# Interface mutations in a minibinder against a Bacillales GNAT family N-acetyltransferase

Target N-acetyltransferase: MLIRKAHETEYDEIRRGRIHAYEQYMEQLPEAHWYALKGTLSSGSELHAGAELFIAEAAGDIAGSAVLFPSQKAAYEWETGSLDYPELRMLAVNPLFRNQGVGKSLVLHCIQEAKEAGHSFIGLHTGEFMTDAIGLYERLGFERVPELDFSPLDDGITVKAFRREI

Starting 86-residue minibinder: SFEKAKKEAKEKLSKDFNEEEKKVFKKMFKSFIKNYEEKKEKKGSVSVAHFALQFYYQLLANFGLKEKLDPEEMLKLAKELLKFLN

Here is the predicted structure of the unmutated complex.
């Protein structure tokens, strides 16, 4: 299994793969929430945010992907008043490659990238309904930052914030 | 600029989205305003800039808006767009 930056020719496949991986949550969410989440996953907005796209390649296939968004200072060039760190987003594992360490390898790679860029922390936000992903993040040393939680649609669904020292 | 961002977002809301999608955006704007103002009033370690960044990413994802606005401009924009939809 190889973790590498995505090529531009792979971007459409990666976006489709995110939607496919996240379909497991569709039945757990209000319809409006799923539409909003699906829109974010398919928009390509990470390319304009200055984020880096990583894939896990196994046997010539894209087994998973993750996006590392820049720190708030790098993205906006303004002070946040708190610790400034990049965020992992859109972690997606192809259902056919689950339970093979793909998610773990992608997260560890994003941690290493943030560390090599000189950051002391890496953060993420994840829907409260993504319980397997939360379990993974906790095992990898991410801790809750409840003051940064939010409800994107005020529909009872919380996006939970986590942070890890690196 | 703020005025450019406002104009582009209003154009997108008018042209590119059906009534159900507009209802989703109303919920998103209301939630952002509520959370921003609550966090701003609660003196603490949490920066409202973090919420502004999350909202910026939603504006980028849904409207293709590339204008970088400061946190107070993001709040003002959310209020203007919510008023536009009402």
């Amino acid at each position: 299994m190889l973790i590498r930056k995505a090529h531009e020719t792979e971007y459409d496949e990666i976006r489709r793969g995110r939607i496919h991986a996240y379909e497991q949550y569709m039945e757990q969410l209000p319809e409006a929430h799923w539409y909003a989440l699906k829109g974010t996953l398919s928009s390509g907005s990470e390319l304009h945010a200055g984020a880096e796209l990583f894939i896990a390649e196994a046997a010539g296939d894209i087994a998973g992907s993750a996006v590392l968004f820049p720190s708030q200072k790098a993205a906006y060039e303004w002070e946040t008043g708190s610790l400034d760190y990049p965020e992992l987003r859109m972690l997606a594992v192809n259902p056919l490659f689950r339970n093979q360490g793909v998610g773990k390898s992608l997260v560890l790679h994003c941690i290493q990238e943030a560390k090599e860029a000189g950051h002391s922390f890496i953060g993420l936000h994840t829907g409260e309904f993504m319980t397997d992903a939360i379990g993974l993040y906790e095992r990898l040393g991410f801790e809750r930052v409840p003051e940064l939680d939010f409800s994107p649609l005020d529909d009872g669904i919380t996006v939970k914030a986590f942070r890890r020292e690196i | 600029s703020f005025e450019k961002a406002k104009k582009e977002a209003k154009e997108k809301l008018s042209k590119d989205f059906n009534e159900e999608e507009k209802k989703v955006f109303k919920k998103m704007f209301k939630s952002f305003i509520k959370n921003y103002e609550e966090k701003k009033e609660k003196k603490g370690s949490v920066s409202v800039a973090h919420f502004a960044l999350q909202f910026y990413y939603q504006l980028l994802a849904n409207f293709g808006l590339k204008e970088k606005l400061d946190p107070e401009e993001m709040l003002k924009l959310a209020k203007e767009l919510l008023k536009f939809l009402n």

At the starting site, binder helix 3 meets aromatic target residues (Phe69, Tyr76, Trp78, Phe150) and polar ones (Gln72, Arg89, His125), while helix 2 follows the target segment from Glu147 to Asp154. All structures and outcomes here are computed, and none is measured. Mutations always refer to the binder. Each candidate derives from the baseline, the best design so far, initially the starting sequence.

## Candidate 1

The mutations are p.Ser45Gly, p.Tyr56His and p.Leu60Glu. Binder Ser45 has no stable contact, Tyr56 rests against target Tyr76, and Leu60 covers target Ser45, His48 and Ala49. On evaluation, this binder is predicted to bind more weakly than the baseline. His56 adds a hydrogen bond to target Tyr76, but Glu60 only grazes the surface. Reduced packing may contribute, as may glycine's tendency to destabilize helices.

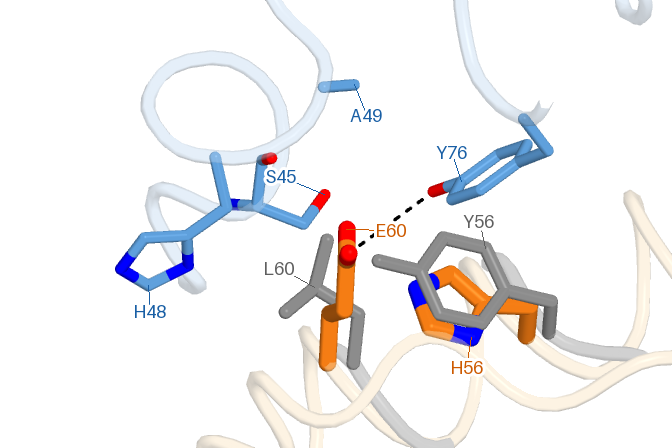
The p.Leu60Glu and p.Tyr56His sites, with old side chains gray, new ones orange, and target Ser45, His48, Ala49 and Tyr76 blue. Here and below, any dashes link polar atoms that lie close in one sampled model; the text follows the consensus of the predictions, so the two can differ.

## Candidate 2

Here p.Lys27Val and p.His50Thr accompany p.Leu60Glu. Lys27 touches target Leu153, His50 hydrogen-bonds to target Gln72 and His125, and Leu60 covers the patch around target His48. The binder bearing these mutations greatly underperforms the baseline in the prediction. Thr50 keeps only the Gln72 bond, while Val27 and Glu60 make marginal contact. The binder shifts and its Ser31 and Lys39 lose bonds to the target backbone, suggesting that the combination loosens helix 2.

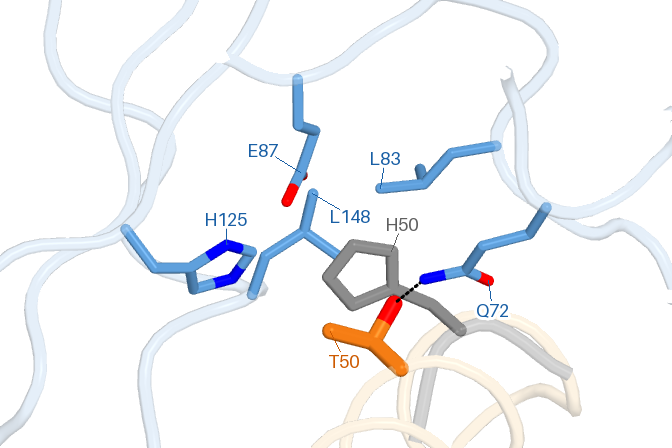
The p.His50Thr site with target Gln72, His125 and Leu148.

## Candidate 3

This candidate combines p.Lys27Leu, p.His50Thr and p.Lys66Ser, at positions contacting target Leu153, the Gln72/His125 pair and His48, respectively. Together they weaken predicted binding. Leu27 retains target Leu153 and Thr50 still bonds to target Gln72, but Ser66 disengages. Binder Tyr57 and Leu60 also lose some packing, so the cost may be spread over several positions.

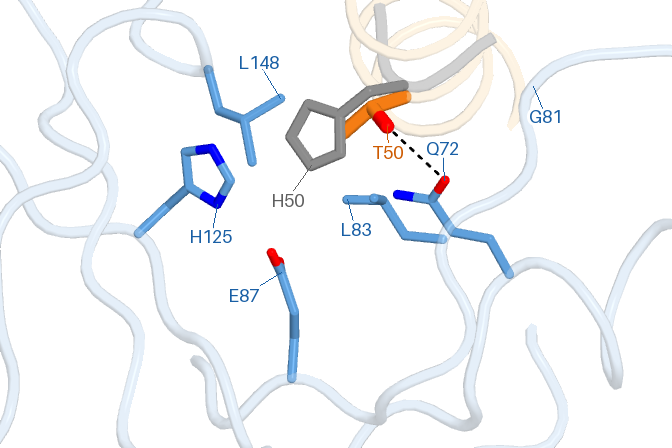
The p.His50Thr site with target Gln72, Leu83, His125 and Leu148.

## Candidate 4

The mutations p.Lys34Arg and p.Leu60Arg replace a lysine salt-bridged to target Asp154 and the leucine beside target His48. When evaluated, this binder is predicted to bind far more weakly than the baseline. No reliable bound arrangement emerges, so contacts cannot explain the result.

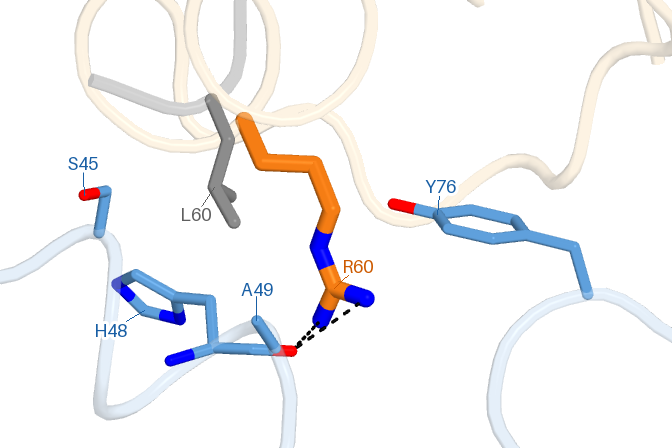
The p.Leu60Arg site with target Ser45, His48, Ala49 and Tyr76.

## Candidate 5

The mutations are p.Phe51Ser, p.Gln54Ala and p.Tyr56Arg. Phe51 and Gln54 lie against target Phe150, Gln54 also hydrogen-bonds to target Arg89, and Tyr56 meets target Tyr76. The resulting binder is predicted to underperform the baseline. Ala54 still reaches Phe150 but lacks the hydrogen bond, Ser51 loses contact, and Arg56 only brushes Tyr76. Poorer coverage of both target rings is a plausible cause.

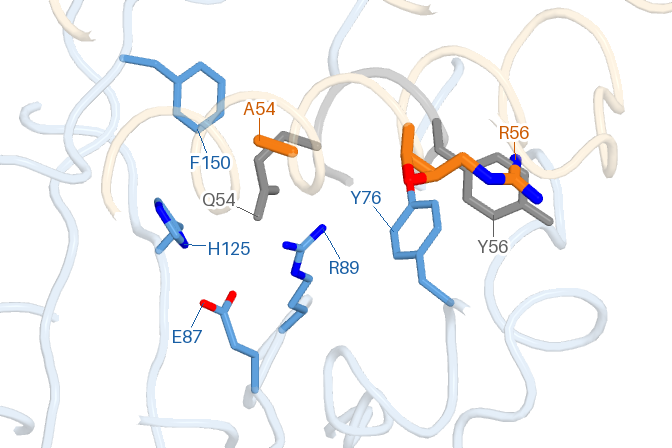
The p.Gln54Ala and p.Tyr56Arg sites with target Tyr76, Arg89 and Phe150.

## Candidate 6

Here p.Ser47Asn and p.Ala49Arg alter positions with little contact, and p.Gln54Met replaces the partner of target Arg89. The combination weakens modelled binding. Asn47 skims target Leu83, while Arg49 meets target Trp78 and bonds to the Glu79 backbone. Met54 lies against target Arg89 and Phe150 without a hydrogen bond, a loss that may outweigh those gains.

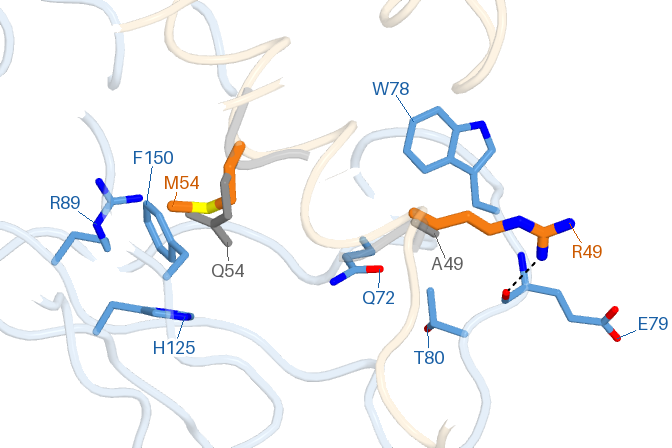
The p.Gln54Met and p.Ala49Arg sites with target Trp78, Glu79, Arg89 and Phe150.

## Candidate 7

This candidate pairs p.Gln54His, at the contact with target Arg89 and Phe150, with p.Met74Ile, at target Tyr76. Evaluation predicts weaker binding than the baseline. His54 hydrogen-bonds to target Arg89 and His125, and Ile74 moves to target Trp78. Binder His50, Leu60 and Lys66 each lose packing, so the new contacts may come at the expense of existing ones.

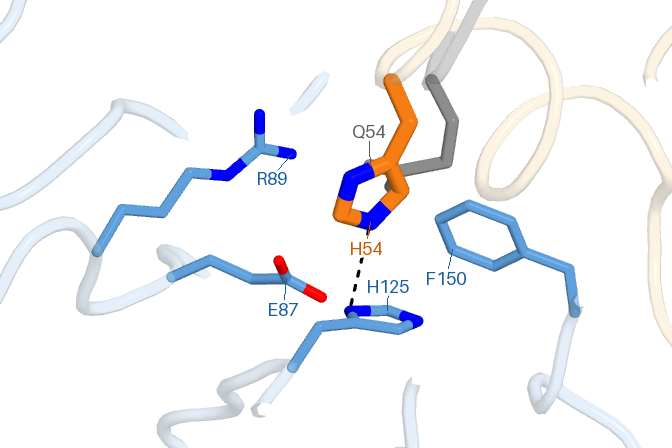
The p.Gln54His site with target Glu87, Arg89, His125 and Phe150.

## Candidate 8

The mutations are p.His50Gln, p.Phe51Trp and p.Lys66Met. His50 hydrogen-bonds to target Gln72 and His125, Phe51 touches target Phe150, and Lys66 bonds to target His48. The binder carrying all three falls short of the baseline in the computation. Each new side chain retains some packing, but those hydrogen bonds disappear, possibly without compensation from the larger Trp51 ring.

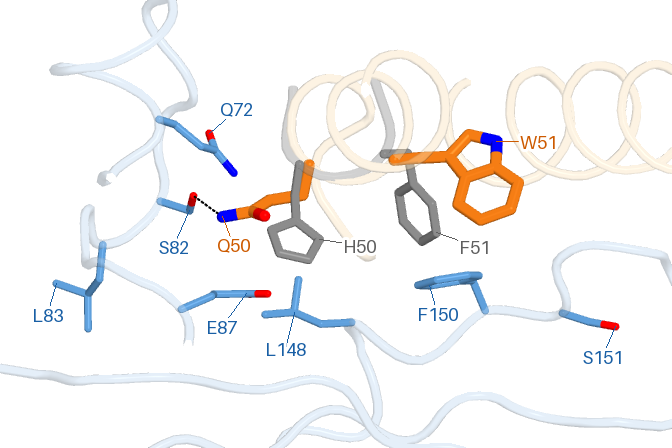
The p.His50Gln and p.Phe51Trp sites with target Gln72, Leu148 and Phe150.

## Candidate 9

Here p.Leu60Glu and p.Lys66Gly alter two neighbors of target His48, while p.Met74Phe alters a neighbor of target Tyr76. These mutations are expected to weaken binding. Glu60 still meets target Ser45 and His48, Gly66 has no lasting contact, and Phe74 switches to target Trp78. Losing the lysine's hydrogen bond and making its loop more flexible may both matter.

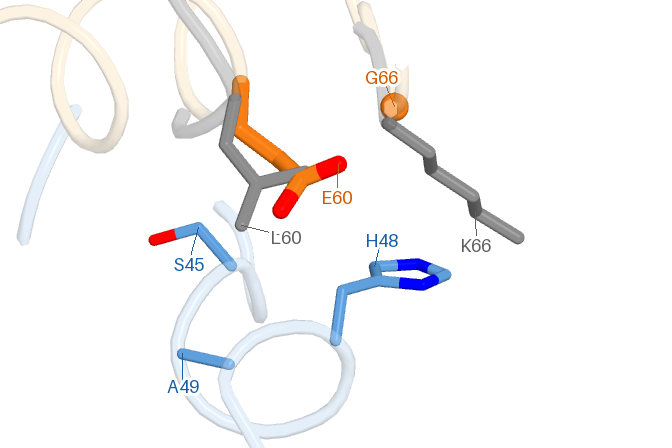
The p.Leu60Glu and p.Lys66Gly sites with target Ser45, His48 and Ala49.

## Candidate 10

The mutations are p.Val46Glu, p.Leu60Glu and p.Asn62Phe. Val46 and Asn62 have no stable contacts, whereas Leu60 covers target Ser45, His48 and Ala49. On evaluation, this binder is predicted to bind more strongly than the baseline, and replaces it.

Binder Glu46 touches target Ser82 and forms a salt bridge with target Arg163. Glu60 hydrogen-bonds to target His48, and Phe62 settles against target Tyr35, Ala36 and Gly39, where the two small residues leave room for a ring. Because p.Leu60Glu also occurs in three rejected candidates, the gain probably owes more to the newly engaged positions, although neither is tested alone.

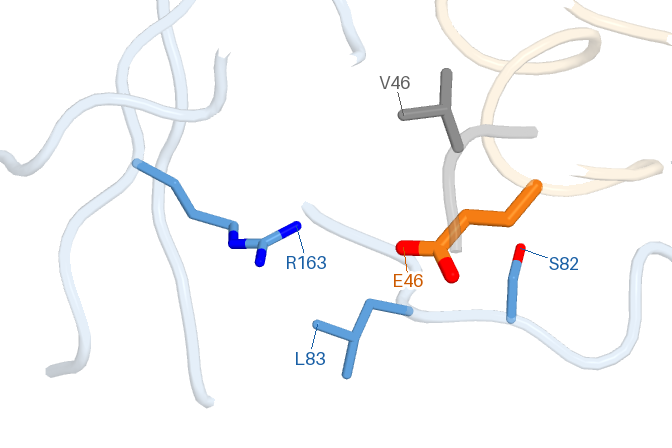
The p.Val46Glu site with target Ser82, Leu83 and Arg163, the old binder superimposed on the new pose.

## Candidate 11

This candidate adds p.His50Thr and p.Leu53Ser. His50 now hydrogen-bonds to target Gln72 and the Leu83 backbone, and Leu53 lies against target Gln72 and Tyr76. The binder bearing both outperforms the baseline in the prediction, and both carry forward.

Thr50 makes only glancing contacts, while Ser53 takes over the bond to target Arg89 from binder Gln54. Binder Tyr57 gains packing on target Thr40 and a bond to its backbone. Smaller polar side chains may let helix 3 settle into this polar region, although the earlier results with Thr50 suggest that context matters.

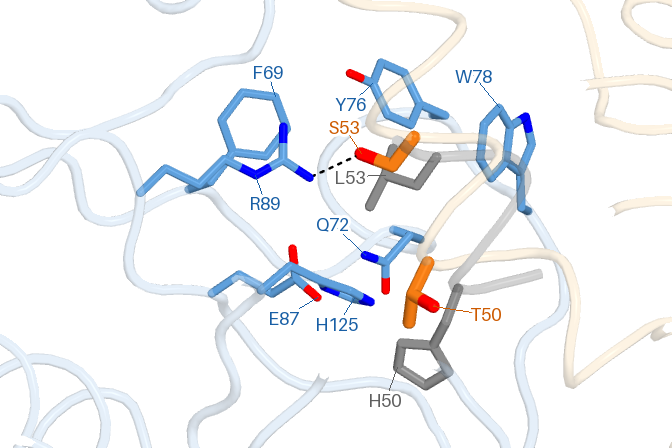
The p.His50Thr and p.Leu53Ser sites with target Gln72, Tyr76, Arg89 and His125.

## Candidate 12

The mutations are p.Phe25Asp, p.Phe51Val and p.Ala61Asn. Phe25 meets target Tyr35, Phe51 meets target Phe150, and Ala61 lightly touches target Gly39, Thr40, Ser43 and Ser45. The set sharply weakens predicted binding, and the binder cannot be placed with confidence. Aspartate may put charge into a nonpolar contact, and asparagine may crowd the target helix, but both explanations are conjectural.

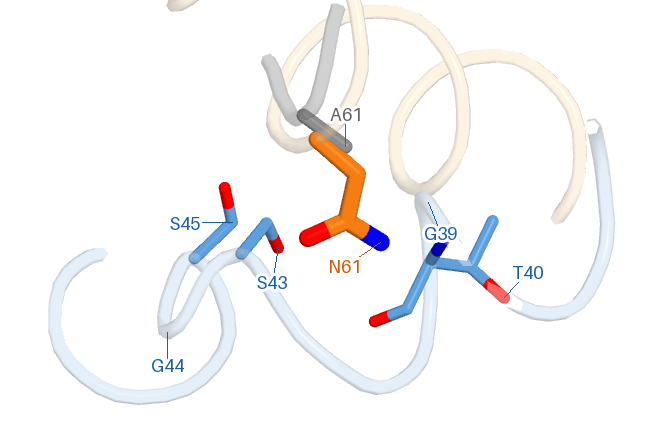
The p.Ala61Asn site with target Gly39, Thr40, Ser43 and Ser45, the variant superimposed on the earlier pose.

## Candidate 13

Here the mutations are p.Lys34Glu, p.Phe51Tyr and p.Tyr57Asn. Lys34 pairs with target Asp154, and Phe51 touches target Phe150. Tyr57 fits among target Thr40, Ser45, Glu46, Phe69 and Met90. Evaluation predicts that this binder binds more weakly than the baseline. Tyr51 preserves its contact, but Glu34 loses the salt bridge and Asn57 offers only a hydrogen bond to target Ser45. Charge reversal and removal of a well-enclosed ring are both likely costs.

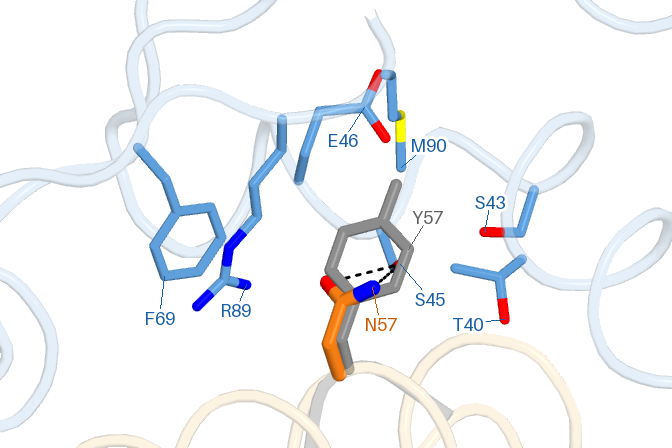
The p.Tyr57Asn site with target Thr40, Ser45, Glu46, Phe69 and Met90.

## Candidate 14

This candidate carries p.Glu21Arg, p.Tyr56Ile and p.Leu69Met. Glu21 hydrogen-bonds to target Tyr35, Tyr56 rests on target Tyr76, and the Leu69 backbone bonds to target Trp78. The mutated binder is computed to underperform the baseline. Met69 keeps the backbone bond, and Ile56 reaches both Tyr76 and Trp78. Arg21 touches Tyr35 without hydrogen bonding, which may explain part of the decline.

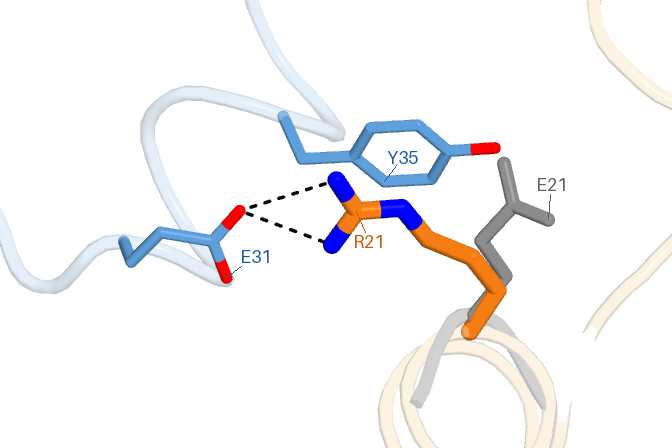
The p.Glu21Arg site with target Glu31 and Tyr35.

## Candidate 15

The mutations are p.Lys27Leu, p.Phe51Val and p.Glu73Lys. Lys27 now only grazes target Ala32, Pro152 and Leu153, Phe51 meets target Phe150, and Glu73 has no stable partner. Together they improve predicted binding and enter the baseline.

Leu27 nestles against target Leu153 and Asp154, forming a backbone-to-backbone hydrogen bond with the latter. Binder Ser31 exchanges its bond to the Asp154 backbone for one to that of Leu153. Val51 keeps its contact and Lys73 stays unengaged. A nonpolar side chain plausibly suits target Leu153, although Leu27 does not rescue candidate 3 and its contribution is not isolated.

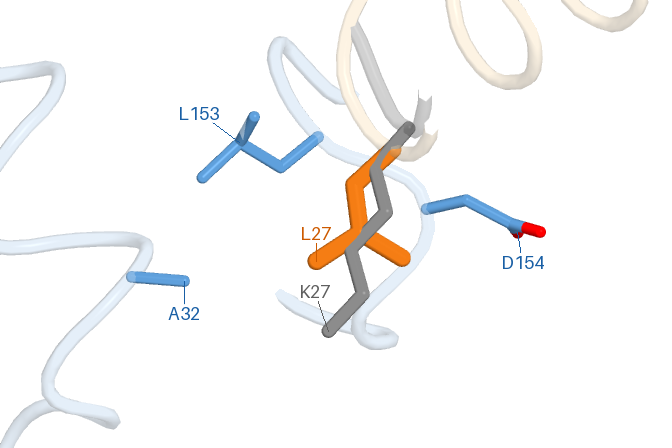
The p.Lys27Leu site with target Ala32, Leu153 and Asp154.

## Candidate 16

This candidate pairs p.Ser53Ile with p.Tyr57Thr. Ser53 now lies against target Gln72, Tyr76 and Trp78, while Tyr57 reaches target Phe69 and Met90 and hydrogen-bonds to target Glu46. When evaluated, this binder is predicted to bind more weakly than the baseline. Ile53 keeps the same neighbors, but Thr57 scarcely reaches the target. As in candidate 13, a short side chain seems unable to replace the tyrosine.

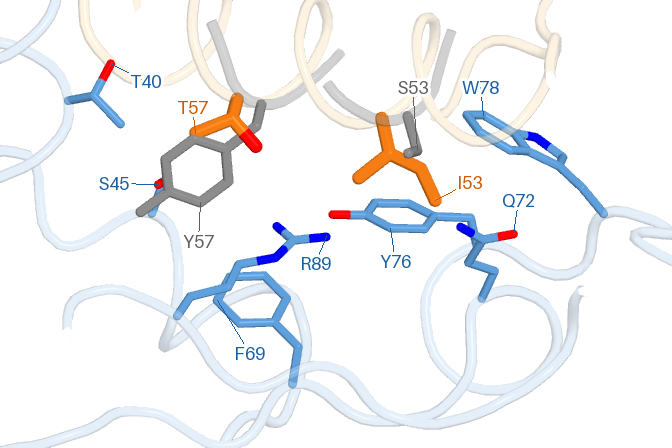
The p.Tyr57Thr and p.Ser53Ile sites with target Thr40, Phe69, Gln72, Tyr76 and Trp78.

## Final design and target preferences

Candidate 15 is the overall best and is predicted to be far better than the starting design. It carries p.Lys27Leu, p.Val46Glu, p.His50Thr, p.Phe51Val, p.Leu53Ser, p.Leu60Glu, p.Asn62Phe and p.Glu73Lys.

Final sequence: SFEKAKKEAKEKLSKDFNEEEKKVFKLMFKSFIKNYEEKKEKKGSESVATVASQFYYQLEAFFGLKEKLDPEKMLKLAKELLKFLN

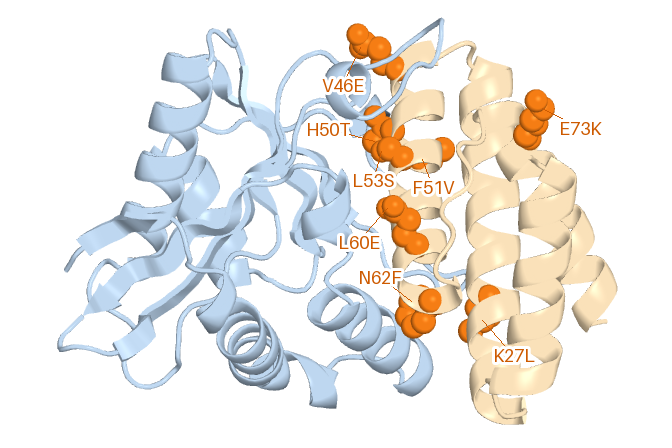
The final complex, with the target pale blue, the binder pale orange, and side chains that differ from the start as orange spheres.

On binder helix 3, the predictions favor tyrosine at 57, combining ring packing with hydrogen bonding, and phenylalanine at 62 against target Tyr35, Ala36 and Gly39. They favor small hydroxyl-bearing residues together at 50 and 53, and retention of Gln54 and Tyr56 beside target Phe150 and Tyr76. Valine suffices at 51. Glutamates at 46 and 60 are accommodated, but their initial salt bridge and hydrogen bond do not persist in the final model.

On helix 2, the favored arrangement has Glu21 bonding to target Tyr35, nonpolar Leu27 against target Leu153, and polar Ser31, Asn35 and Lys39 bonding to the target backbone.

Combinations that shorten binder residue 57, reverse the charge at 34 or replace Gln54 fare worse. So, by a wide margin, do those placing arginine at 34 and 60, or aspartate at 25 with asparagine at 61. Every candidate changes several residues, so these predicted preferences apply to combinations and may shift with context.